How can a nanobody grip a surface that mixes oily side chains with charged and polar ones? The site on this DUF6985 domain-containing protein from Bacillales is largely helical, with leucines and phenylalanines lying beside glutamate, histidine and arginine. A binder must cover the nonpolar patches without stranding the polar groups.

Target: MHFRNDMSHFLHRVEMALFTYYQENYLEYRELVGEDEADKVTPEIQTIAELNSFVTPTELIVRRVRENGIRRLGLLFDCCWDDNGVGVRIENESIVEIGYQDIVL

Starting nanobody: QVQLQESGGGLVQAGGSLRLSCAASGRTEGLTVLAWFRQTPGKEREFVAAIFVLLGTALYADSVKGRLTISRGNAKNTVSLQMNVLKPDDTAVYYCAADEYDNDDVFDYWGQGTQVTVSS

Structure prediction before any mutation:
């Protein structure tokens, strides 16, 4: 009971979303980094926990409420396969996009 | 099926320290959280601490903040609980627990527990 709250549900969703994003995109990143680096920075993984070696949280961005009333947050991460990192855009407590960090701006 | 194995329990004098460890094995693909609970005889299990396996965010019960620290271990799906300035009231069986994302309030997987005894 005490553990389960809005924050824990949000963190669960972020973890699942990052894992899903990686599983959907890592093959393309393997092509981009090349065969010499692919197994080092974009390995095939089976567990959510394995991502912690390749993705590191860096920043939370809170934006001013937009004219349409939408509340916007951005989570930024460094990642091993791309110097541009990964961003998660959240609008009104929902994850709406994952991609390069600039999507949170 | 997920198996959880605790280690590191024992007897320690008040003011002392212990480090508990837990390793998850089996079908661990969907685990998002590893946690510690504790229980004294005749009482319900009490949440102690949890850590999100990817994000590394730690959550603590108010009663243990500042004395106990949860951290990810060196191996995947491993968690440690560093316990400092132990009090007799910390005497309990400490359980490792693991969860997959869902909407219920119950952790899916539990270890067998390790006894921590703090003497005066």

All structures and binding outcomes here are in silico predictions, not measurements. Numbering is sequential along each chain, rather than by an antibody scheme. Every mutation is in the binder, and each candidate is compared with the working design, the best so far.

## Candidate 1

What follows from combining T32->Y in CDR1, F52->A in CDR2 and Y101->L in CDR3?

Prediction: Computed binding is about level, and the starting design stays. The pose shifts. F52 touched target F3, S8, L11, H12 and E15, whereas alanine reaches only E15, and L101 keeps only target H12. Y32 trades a hydrogen bond to target H12 for packing against S8, H9 and H12, perhaps making up for the lost ring.

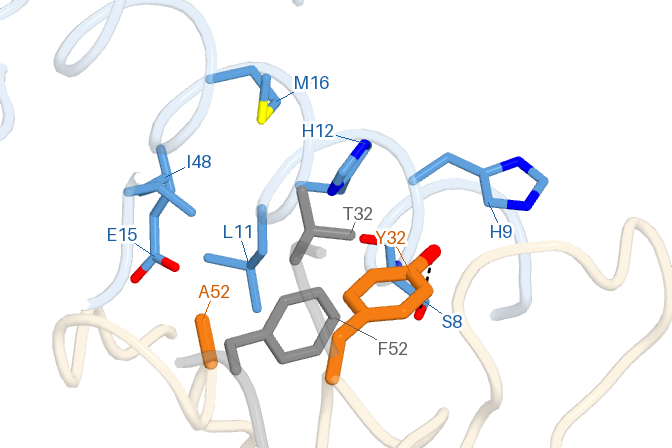
F52->A and T32->Y near target S8, L11 and H12, with old side chains gray, new ones orange and target residues blue. Dashes in these pictures mark polar contacts in a single prediction; the description keeps to bonds found in a majority of the models.

## Candidate 2

How does the binder fare with G30->K and T32->L in CDR1, plus Y101->E?

Prediction: It falls far behind in the prediction and is set aside. No reliable pose emerges. Leucine cannot make T32's hydrogen bond to target H12, and glutamate puts charge where Y101 met target H12, R13 and M16, but no mutation can be singled out.

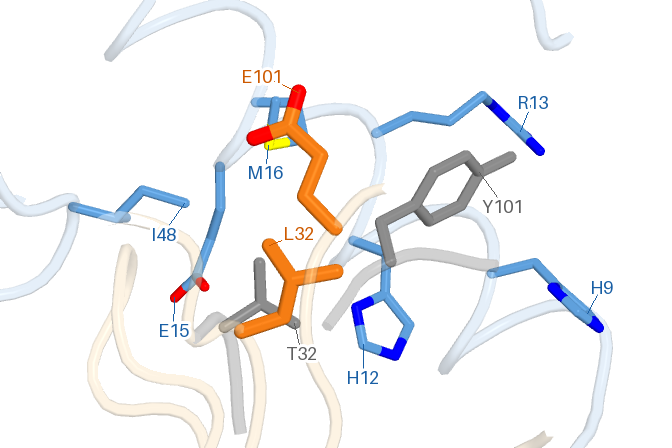
Y101->E and T32->L overlaid on the earlier pose, near target H12, R13 and M16.

## Candidate 3

What does D99->E in CDR3 do?

Prediction: Computed binding goes up, and E99 joins the working design. Both acids form a salt bridge with target R4, but the longer one may let the binder settle differently. The pose shifts: binder L54, L59 and Y101 gain target V55, M7 and I48, respectively, while the CDR1 hydrogen bonds to target I48 and H12 disappear.

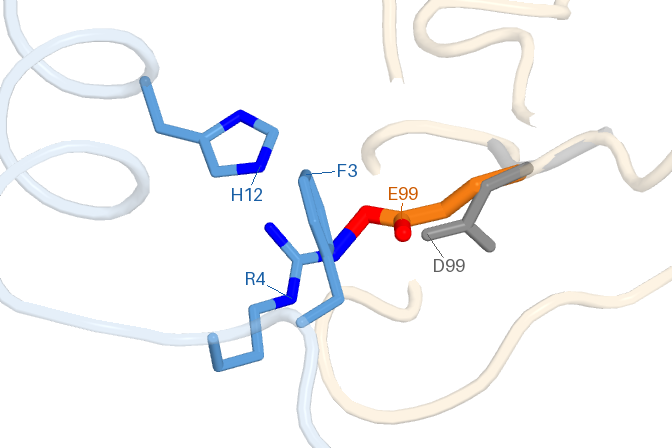
D99->E near target F3, R4 and H12, with the old binder overlaid on the new pose.

## Candidate 4

What about V53->I and L55->F in CDR2, with D104->S in CDR3?

Prediction: This candidate is predicted to bind much more weakly and is dropped. Its placement is uncertain. L55 sat against target L11, V14, E15 and F77, where a ring might crowd, though the other mutations could also be responsible.

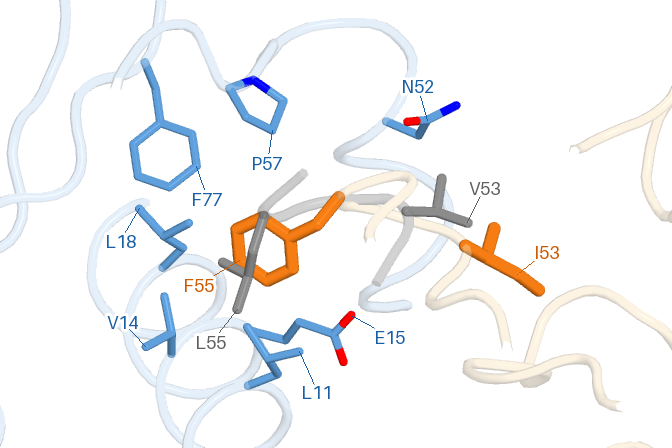
L55->F and V53->I near target L11, V14, N52 and F77.

## Candidate 5

How does V106->G in CDR3 affect binding?

Prediction: It is expected to enhance affinity and is kept. Valine had no consistent target contact, and glycine only grazes target R4. Contacts explain little here; removing a branched side chain may ease the loop's conformation.

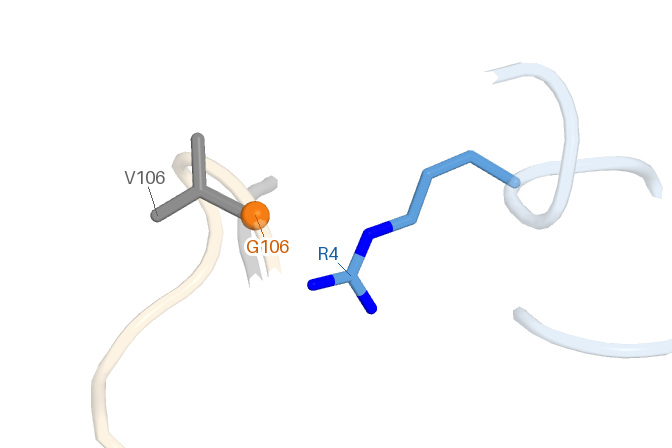
V106->G beside target R4.

## Candidate 6

What happens with Y101->L alone?

Prediction: Computed binding goes down, so tyrosine stays. Leucine retains target M16 and I48 but loses H12. Binder E99 gains a hydrogen bond to that histidine, apparently too little to replace the ring's packing.

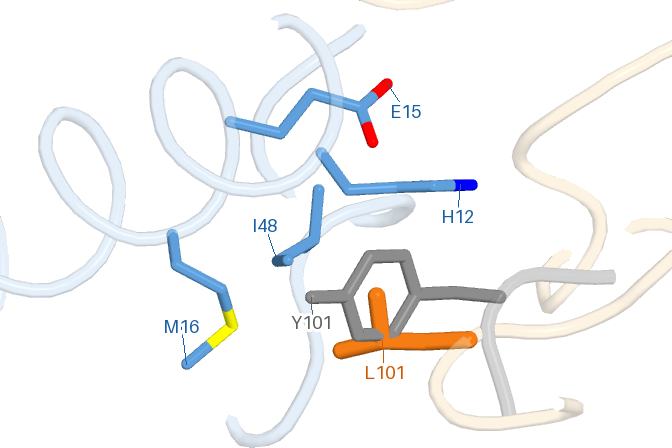
Y101->L near target H12, M16 and I48.

## Candidate 7

Where does F52->S leave the design?

Prediction: The mutation is predicted to be very harmful and is discarded. Packing against target F3, S8, L11 and H12 gives way to a hydrogen bond with E15, in a different pose. Serine probably leaves this patch uncovered. Alanine was tolerated in candidate 1, but there Y32 reached part of the same surface.

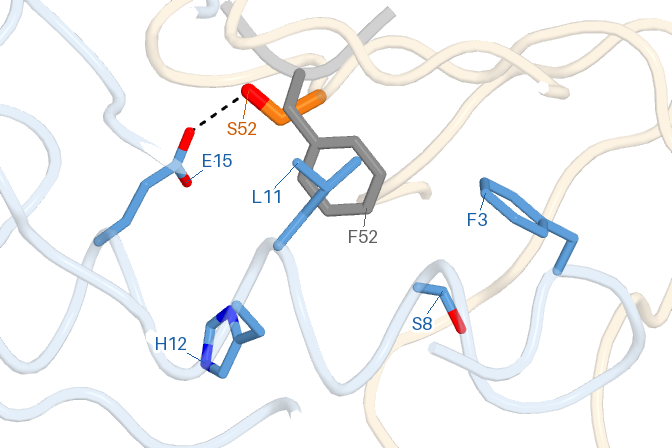
F52->S near target F3, L11, H12 and E15.

## Candidate 8

What is the effect of L59->I in CDR2?

Prediction: The swap is predicted to be harmless, with no clear gain, so L59 remains. Both isomers rest on target M7, S8 and L11, suggesting that this patch accepts either branching pattern.

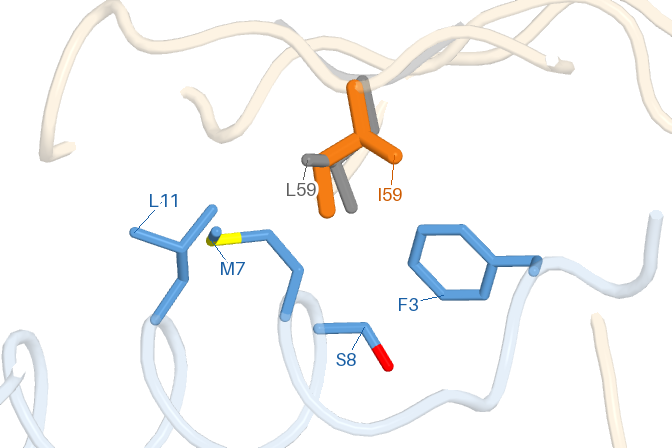
L59->I near target M7, S8 and L11.

## Candidate 9

How do L54->Y, G56->S and L59->Y, all in CDR2, work together?

Prediction: Computed binding drops sharply, and none is kept. The model finds no dependable pose. L54 had nestled against target E15, L18, L51 and V55, and G56 skimmed target P57. Added bulk may obstruct the fit, but the individual effects are unknown.

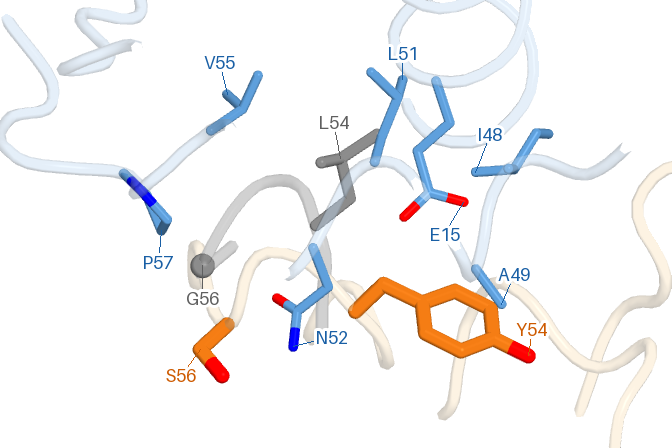
L54->Y and G56->S near target E15, L51, V55 and P57.

## Candidate 10

What comes of E29->I in CDR1?

Prediction: It is expected to reduce affinity greatly, so E29 stays. Glutamate merely brushed target A49, whereas isoleucine touches target Q46 and makes a backbone hydrogen bond with I48. Yet the pose shifts, parting binder L54 from target V55 and binder L59 from target M7. The shift appears to undo part of candidate 3's rearrangement, which may outweigh the new contacts.

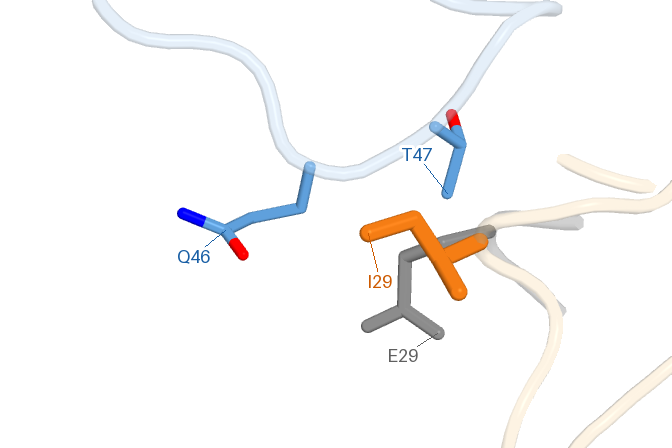
E29->I near target Q46 and T47, with the old binder overlaid on the new pose.

## Candidate 11

What do T32->S, T57->I in CDR2 and G106->D do together?

Prediction: The candidate comes out ahead in the prediction and becomes the working design. I57 keeps threonine's contact with target L11 and adds L75, a plausible hydrophobic gain. S32 leaves target A49 and lies loosely by H12 and E15, while D106 only grazes target R4. Binder E99 also gains a hydrogen bond to target H12. Credit cannot be divided among the mutations.

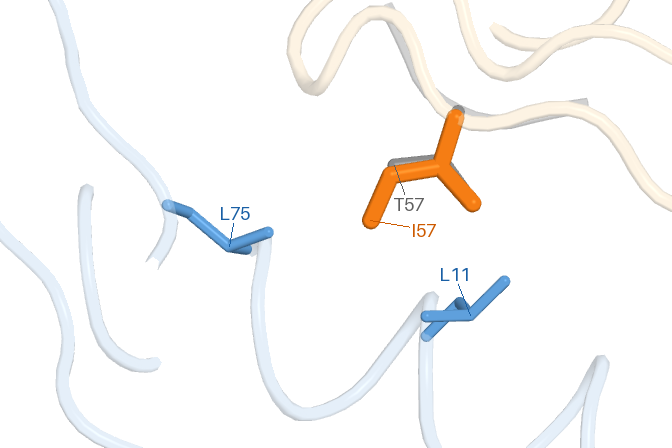
T57->I near target L11 and L75.

## Candidate 12

What if E29->F, F52->I and Y101->L are combined?

Prediction: Much weaker binding is predicted, and the set is rejected. No trustworthy pose is found. It removes F52's ring from the patch around target F3, and Y101's hydroxyl, which now appears to hydrogen-bond with target N52. Each position has also suffered from a lone mutation, so several causes are possible.

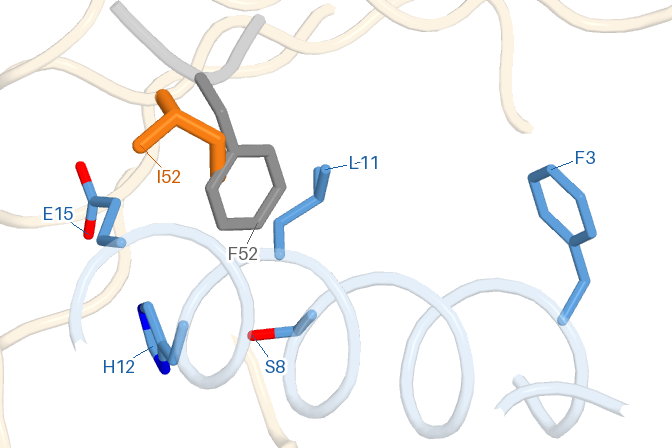
F52->I near target F3, L11 and H12.

## Candidate 13

How does L54->I compare?

Prediction: It comes out behind in the prediction, and leucine is retained. L54 contacts target E15, L18, L51 and N52; isoleucine reaches only I48 and N52, and binder Y101 loses its hydrogen bond. Branching nearer the backbone probably suits this hollow less well.

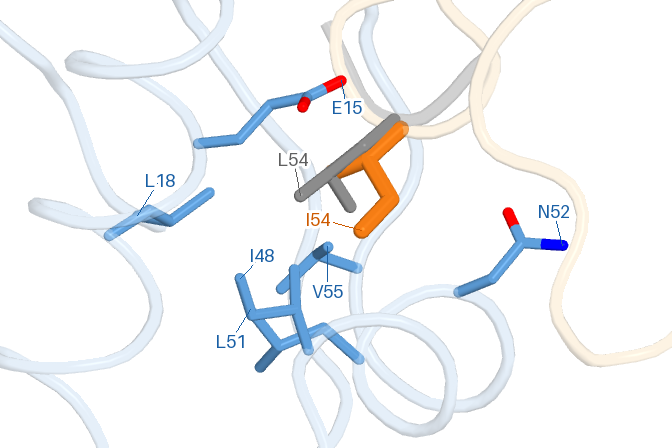
L54->I near target L18, I48, L51 and N52.

## Candidate 14

What results from A50->S and F52->H in CDR2, with N103->E in CDR3?

Prediction: Computed binding falls steeply, leaving the working design unchanged. H52 touches target L11 and hydrogen-bonds to E15 but gives up F3, S8 and H12. S50 also loses target F3, and E103 has no lasting contact. Polar replacements seem a poor match for target F3, though their effects are not separated.

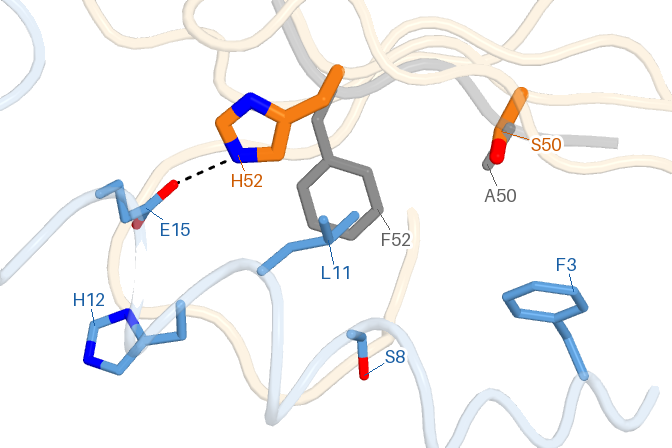
F52->H and A50->S near target F3, L11 and E15.

## Candidate 15

What does L55->M change?

Prediction: A large loss of affinity is expected, so L55 stays. Methionine touches target L11, V14, E15 and F77 just as leucine does, and only binder A61's contact with target M1 disappears. The contacts do not account for so large a drop.

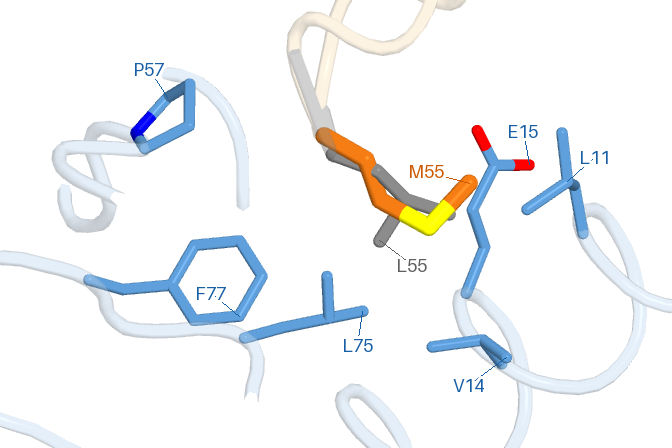
L55->M near target L11, V14, E15 and F77.

## Candidate 16

What happens with S32->G?

Prediction: Computed binding holds about steady, and serine remains. Serine only brushed target H12 and E15, and glycine still skims E15, so this side chain probably contributes little.

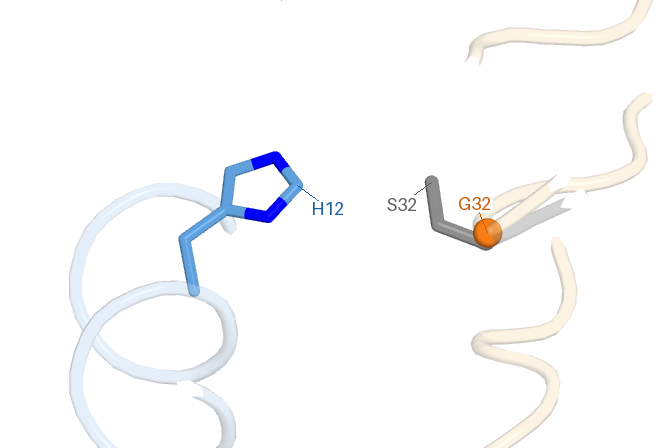
S32->G beside target H12.

## Candidate 17

How does the design respond to L54->F, with E99->I and D105->R in CDR3?

Prediction: It is predicted to bind far more weakly and is not adopted. No pose is well supported. Isoleucine cannot form E99's salt bridge, R105 brings positive charge near target R4, and F54 may crowd target L18 and L51. Any could contribute.

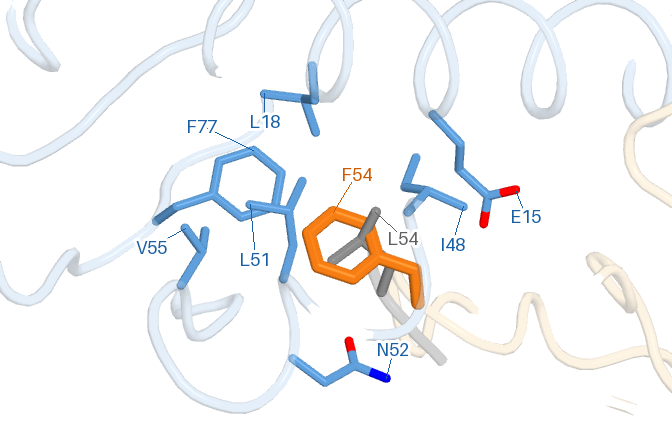
L54->F near target E15, L18, L51 and N52.

## What the target wants

The best design is candidate 11, carrying T32->S, T57->I, D99->E and V106->D. It has a confidently modelled interface and is predicted to bind far more tightly than the start.

Final nanobody: QVQLQESGGGLVQAGGSLRLSCAASGRTEGLSVLAWFRQTPGKEREFVAAIFVLLGIALYADSVKGRLTISRGNAKNTVSLQMNVLKPDDTAVYYCAAEEYDNDDDFDYWGQGTQVTVSS

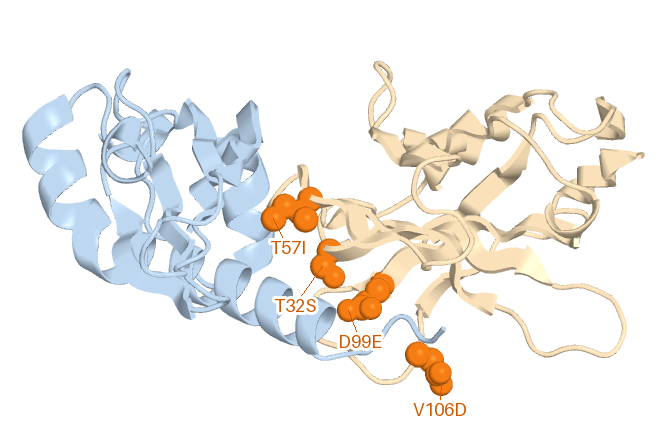
The final complex, with the target pale blue, the binder pale orange and side chains that differ from the start as orange spheres.

The predictions favor a nonpolar CDR2: F52 over target F3, L11 and H12, leucine at 54 against target L18 and L51, and leucine at 55 against target V14 and F77. Binder I57 extends this surface to target L75, although it was never tested alone, and position 59 accepts leucine or isoleucine. In CDR3 they favor glutamate at 99 for target R4 and H12, and tyrosine at 101, which lies by target I48 and N52.

Binder positions 32 and 106 appear more forgiving. The predictions argue against polar residues at 52, isoleucine at 29 and added bulk at 54 or 55, though the evidence on bulk comes only from combined mutations. Even the similarly sized I54 and M55 lower computed binding, so at these positions shape seems to matter as well as hydrophobicity.